# Mutating a minibinder against an MGMT family protein

The target was an MGMT family protein, or possibly one domain of it.

Target sequence: MAFEMAVYEVVRLIPRGKVSTYGAVARCAGKGGARAVGSALARNPFAPEVPCHRVVRSNGALGGFSGQTEGPEMDRKTRMLRAEGVEVVKGVVDMDRFGVEPG

Starting binder sequence: QNPPPSVDIWTREELERFLKNYEEKRQMLIDVLEKAKDENEKAMVRRMIAYLDLVREEVEKLLAQ

All structures and binding outcomes here were predicted by computer, not measured.

## F18L + Y51L

Per the model, F18L + Y51L probably lowered affinity sharply relative to the starting binder, the first reference. Binder F18 in helix 1 and Y51 in helix 2 had both packed against target E49, and Y51 had also contacted R12 and hydrogen-bonded to the E49 backbone. Leucine offers neither a ring nor a hydroxyl. The mutant could not be placed reliably, and the two effects could not be separated.

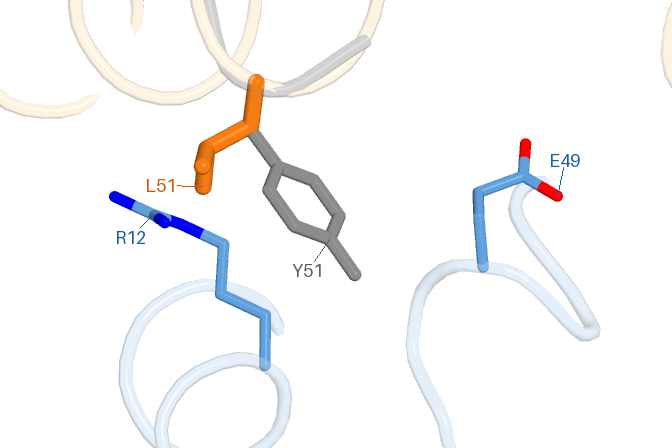
Y51L is overlaid on the reference pose near target R12 and E49, with the old side chain gray, the new one orange and target residues blue. Dashes in these pictures mark polar contacts in a single prediction; some don't hold up in repeat predictions, and the text doesn't count them.

## R47H

The predicted effect of R47H on binding was negative. In helix 2, binder R47 had formed a salt bridge with target E9, despite lying near the positive R12. The shorter, mostly uncharged histidine packed and hydrogen-bonded with E9, but binder M44 lost its E9 contact. The binder's I9 backbone gained a hydrogen bond to target R79, apparently too little compensation.

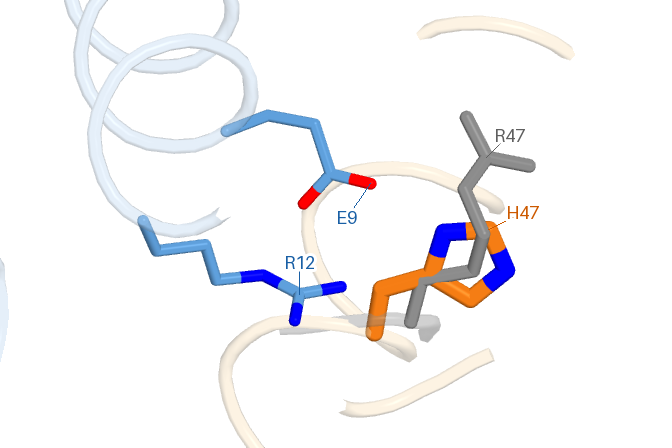
R47H is shown with target E9 and R12.

## D8N + K25R

Under D8N + K25R, the interface was predicted to become much weaker, with no dependable binding geometry. Binder loop residue D8 had paired with target R16, which requires a charge that asparagine lacks. Binder K25, in helix 1, had packed on target F46 and E49, hydrogen-bonded to the A47 backbone and formed a salt bridge with E49. Arginine keeps the charge, but its broader tip may have fitted poorly. Either mutation could have been responsible.

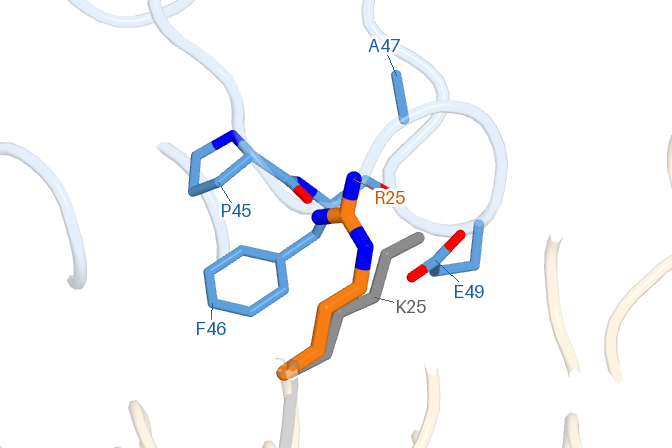
K25R is overlaid on the reference pose beside target P45, F46, A47 and E49.

## N2H + Y51F

The model indicated that N2H + Y51F probably reduced affinity. Binder loop residue N2 had hydrogen-bonded to target R12, whereas histidine found no lasting partner. Phenylalanine at binder position 51 still packed on target R12 and E49, but had no hydroxyl for the E49 backbone. Either lost hydrogen bond might explain the decline.

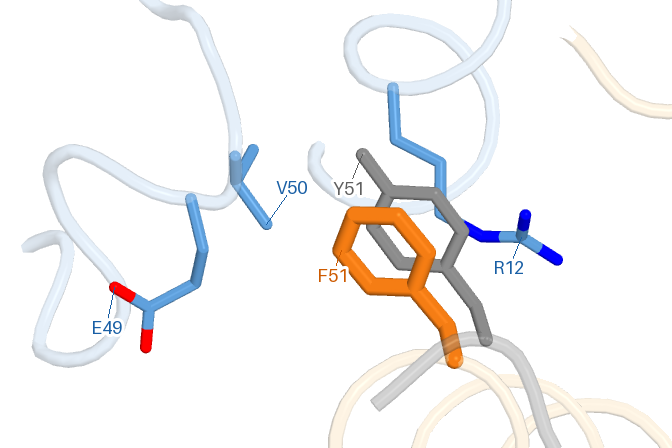
Y51F is shown with target R12, E49 and V50.

## V32Y

The computed effect of V32Y on binding was roughly neutral. Binder V32 in helix 1 had packed on target M1. Tyrosine also reached M5 and hydrogen-bonded to the A2 backbone, but binder M28 lost contact with target F46. Gains and losses may have cancelled, and the reference stayed unchanged.

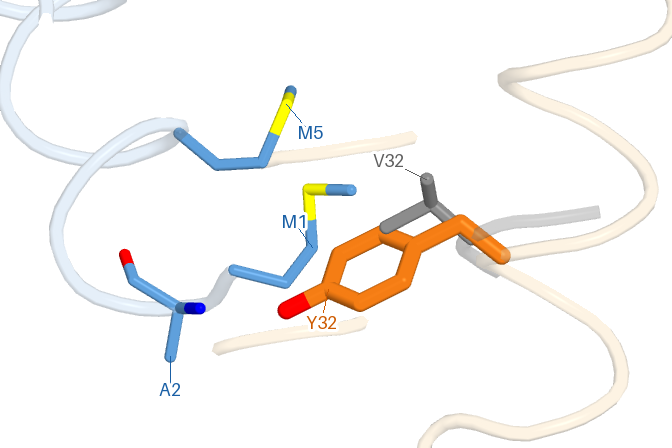
V32Y is shown with target M1, A2 and M5.

## V45I

With V45I, the predicted interface became neither stronger nor weaker. Binder V45 in helix 2 had made no consistent contact, and the slightly longer isoleucine only grazed target M5. The mutation was not retained.

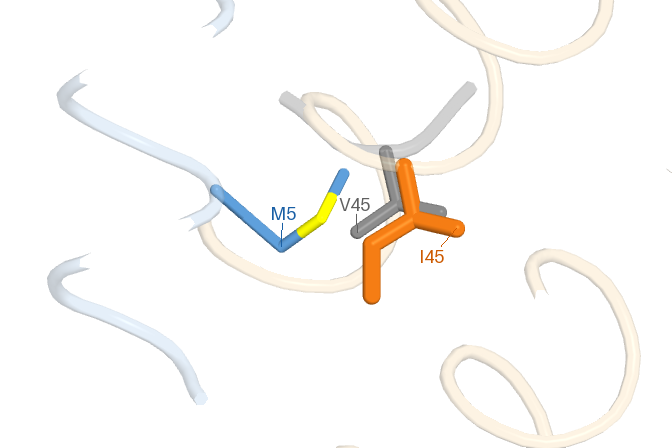
V45I is shown beside target M5.

## D8E + K25I + V55A

According to the model, D8E + K25I + V55A probably cut affinity severely, and the binder's placement was uncertain. Glutamate preserved the charge that had faced target R16, while alanine shortened a helix 2 side chain that had packed on target E49. Isoleucine could reproduce neither the salt bridge nor the hydrogen bond of binder K25, making it a plausible but unproven cause.

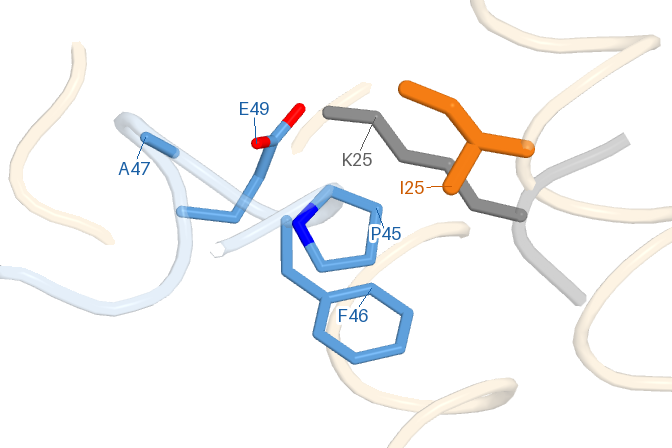
K25I is shown with target P45, F46, A47 and E49.

## R17E + E24M

The predicted effect of R17E + E24M was positive, and this mutant became the reference. Neither helix 1 position contacted the target consistently, before or after. The binder's I9 backbone gained a hydrogen bond to target R79, but that bond had also appeared with R47H, so the contacts did not clearly explain the gain.

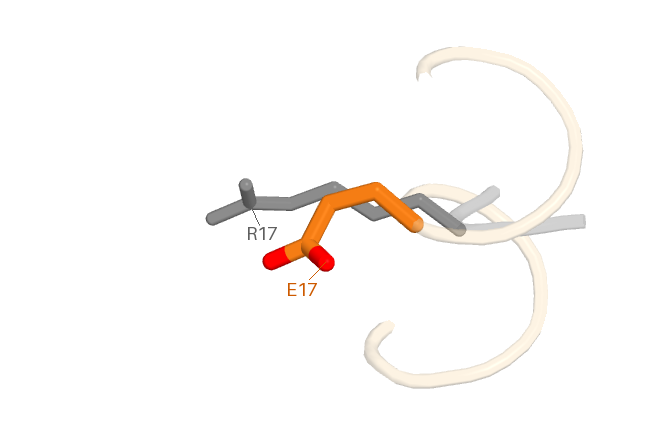
R17E is shown, with no target residue close enough to draw.

## T11W + V32Y + L52K

Under T11W + V32Y + L52K, the modelled interface became far weaker. Tryptophan turned a glancing loop contact with target R79 into packing, tyrosine engaged target M1, A2 and M5, and lysine in helix 2 added a salt bridge to target E49, where leucine had only packed.

However, binder W10 and F18 left target E49, W10 gaining A47 and M80 and F18 gaining P48, while binder K25 stopped packing on target F46. This rearrangement may have outweighed the additions. Because V32Y alone had been neutral earlier, suspicion fell on the other two mutations.

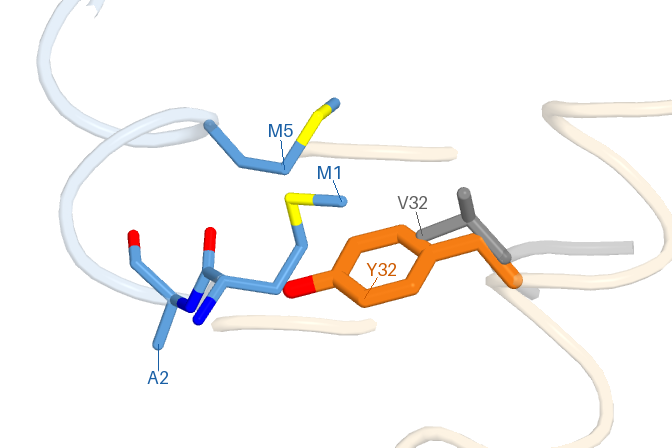
V32Y is shown with target M1, A2 and M5.

## R47H

Per the model, R47H probably lowered affinity greatly in the reference carrying R17E + E24M. This time the histidine only brushed target E9 and R12. Both tests suggested that arginine's salt bridge to E9 was worth more than any relief from repulsion by R12.

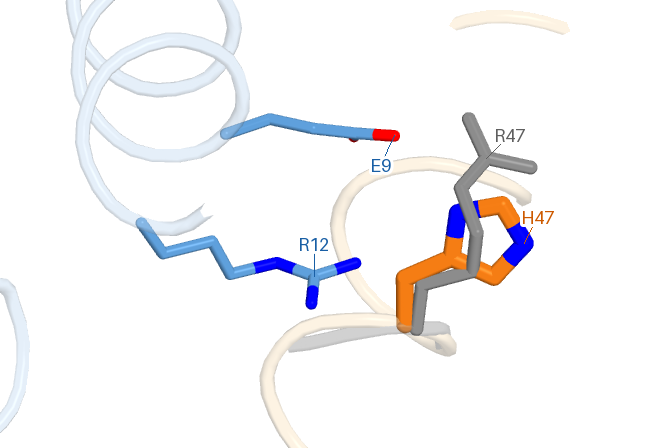
R47H is shown with target E9 and R12.

## L29W + M48R

The computed effect of L29W + M48R was strongly negative, leaving no trustworthy arrangement of the complex. Binder L29 in helix 1 had packed on target M5 and F46, and binder M48 in helix 2 on target M5, Y8, R12 and V50. Tryptophan may have crowded this largely hydrophobic patch, or arginine may have forced a positive charge into it beside R12.

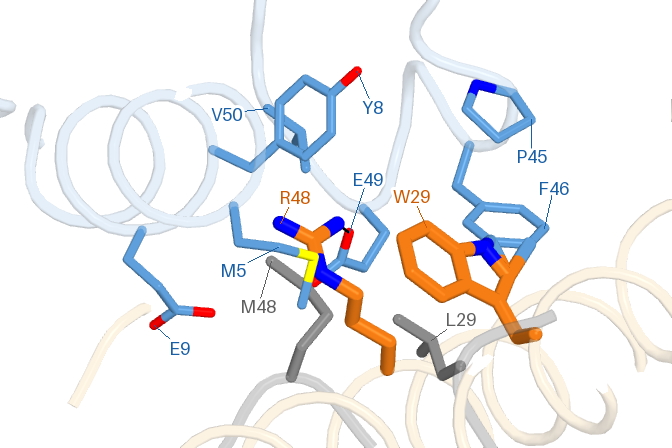
M48R and L29W are shown with target M5, Y8, E9, P45, F46, E49 and V50.

## L15K + V55A + V59A

Under L15K + V55A + V59A, the interface was predicted to become stronger, and all three mutations entered the reference. Binder positions 15 in helix 1 and 59 in helix 2 had no regular target contact in either form, and alanine 55 kept only a faint contact with target E49. The contacts did not explain the improvement, although valine's packing at position 55 appeared dispensable.

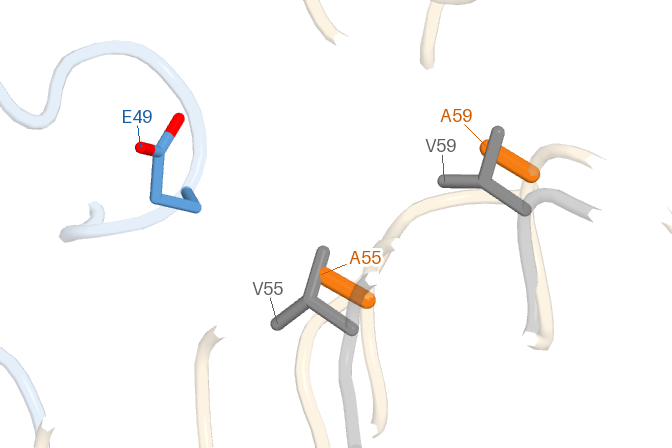
V55A and V59A are shown with target E49.

## M44I

The model suggested that M44I probably boosted affinity, and this mutant became the reference. In helix 2, binder M44 had packed on target M5, A6 and E9. Isoleucine kept M5 and E9, while binder E41 regained a contact with target A2 and binder V45 came to pack on target M5. The more compact, branched side chain may have let the helix sit closer.

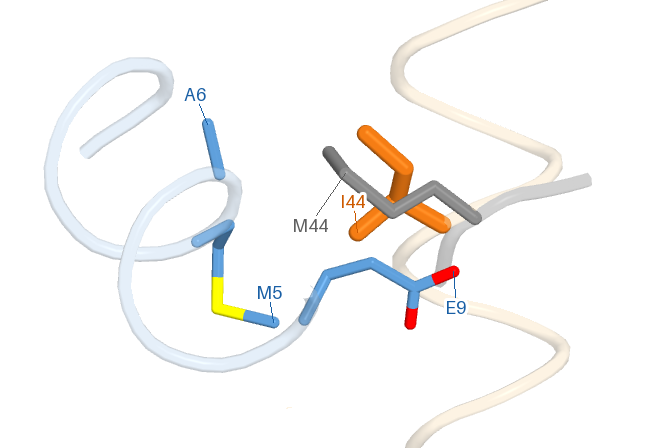
M44I is shown with target M5, A6 and E9.

## E23P + I44A + V45I

The predicted effect of E23P + I44A + V45I was markedly negative. Binder position 23 stayed clear of the target, but proline could have distorted helix 1. Alanine 44 kept target E9 and lost M5, and isoleucine 45 only skimmed M5, where valine had packed. Helix disruption and poorer packing were both plausible causes.

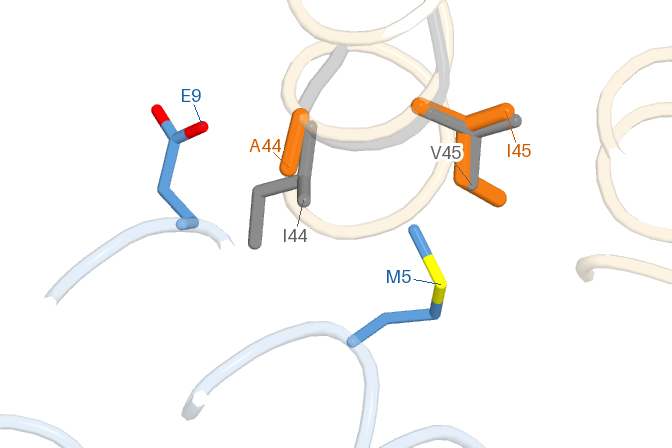
I44A and V45I are shown with target M5 and E9.

## S6N

With S6N, the computed interface became much weaker. Binder loop residue S6 had hydrogen-bonded to target R54. Asparagine packed on target R16 instead, and binder M48 lost contact with target R12. The site seemed to need serine's short reach and hydroxyl, since another polar group did not suffice.

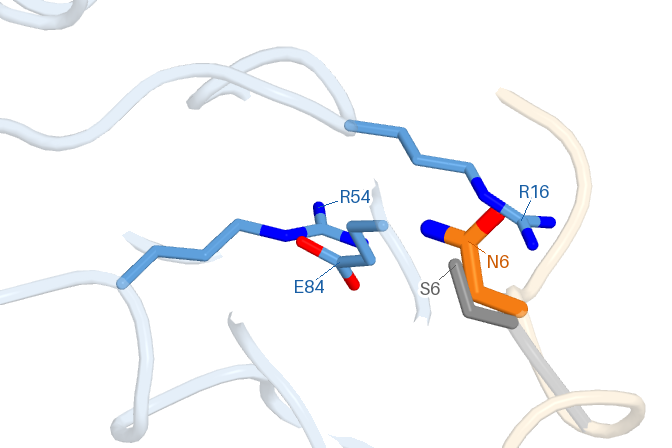
S6N is shown with target R16, R54 and E84.

## S6G + K25F

In the model, S6G + K25F probably lowered affinity steeply, and no convincing placement emerged. Glycine removed the hydroxyl that had bonded to target R54. Phenylalanine removed the amine that had engaged target E49 and the A47 backbone. Either loss might have been enough.

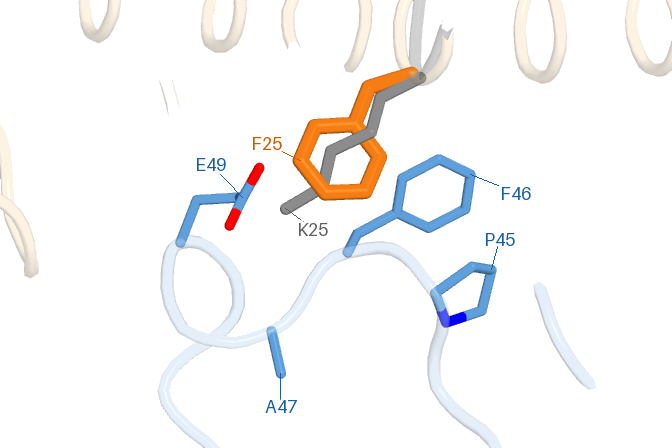
K25F is overlaid on the reference pose beside target P45, F46, A47 and E49.

## I9L

The modelled effect of I9L on binding was negative. Binder loop residue I9 had packed on target M80, A83 and E84, with its backbone hydrogen-bonded to R79. Leucine packed on target R16 and E84 and lost the rest. The two side chains are isomers, so the position of the branch probably mattered.

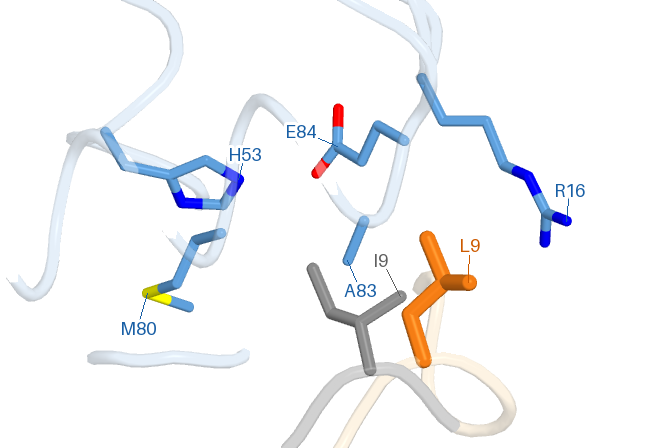
I9L is shown with target R16, H53, M80, A83 and E84.

## P3E + D8E + E41L

Under P3E + D8E + E41L, the interface was predicted to weaken. Binder loop residue P3 had packed on target L13, whereas glutamate made only fleeting contacts with target R12, I14, P15, R16 and R54. Binder N2 also lost its hydrogen bond to target R12. Glutamate 8 preserved the salt bridge to target R16, and leucine 41 in helix 2 added target M5 to its A2 contact. Losing the rigid proline seemed the likeliest cause, though it was not tested alone.

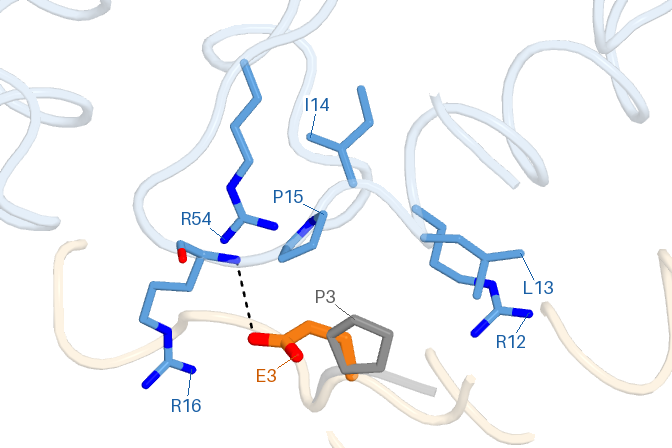
P3E is shown with target R12, L13, I14, P15, R16 and R54.

## The final design and the target's preferences

The best design carried L15K + R17E + E24M + M44I + V55A + V59A. It was predicted to bind far better than the starting binder, with a confidently modelled interface.

Final binder sequence: QNPPPSVDIWTREEKEEFLKNYEMKRQMLIDVLEKAKDENEKAIVRRMIAYLDLAREEAEKLLAQ

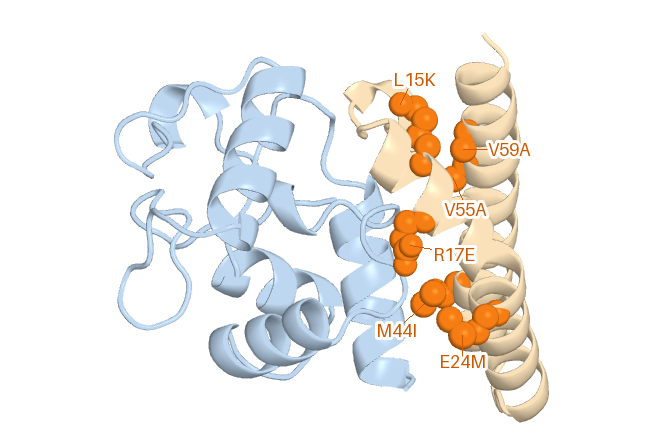
The final complex is shown with the target pale blue, the binder pale orange and the side chains that differ from the start as orange spheres.

The predictions favored surrounding the target's F46 to V50 loop with binder lysine 25, tyrosine 51, and the nonpolar W10, F18 and L52. Every mutant that altered K25 or Y51 fared worse, although each carried other mutations too.

Around target M5, they favored moderately sized hydrophobic side chains: binder L29, V45, M48 and especially isoleucine at 44. Beside this patch, arginine 47 supplied the positive partner for target E9.

The binder's N-terminal loop met an arginine-rich surface. Single mutations supported serine 6 against target R54 and isoleucine 9 against target M80, A83 and E84. Less direct evidence supported binder N2, P3 and an acid at position 8 facing target R16. Binder E14 also paired with target R76 and R79 in the final model, but was never varied.

The predictions argued against trading salt bridges or precisely placed hydrogen bonds for packing, adding bulk or charge to already occupied sites, and putting proline within a helix. Extra contacts alone did not ensure a predicted gain, and some gains came from mutations with little or no target contact.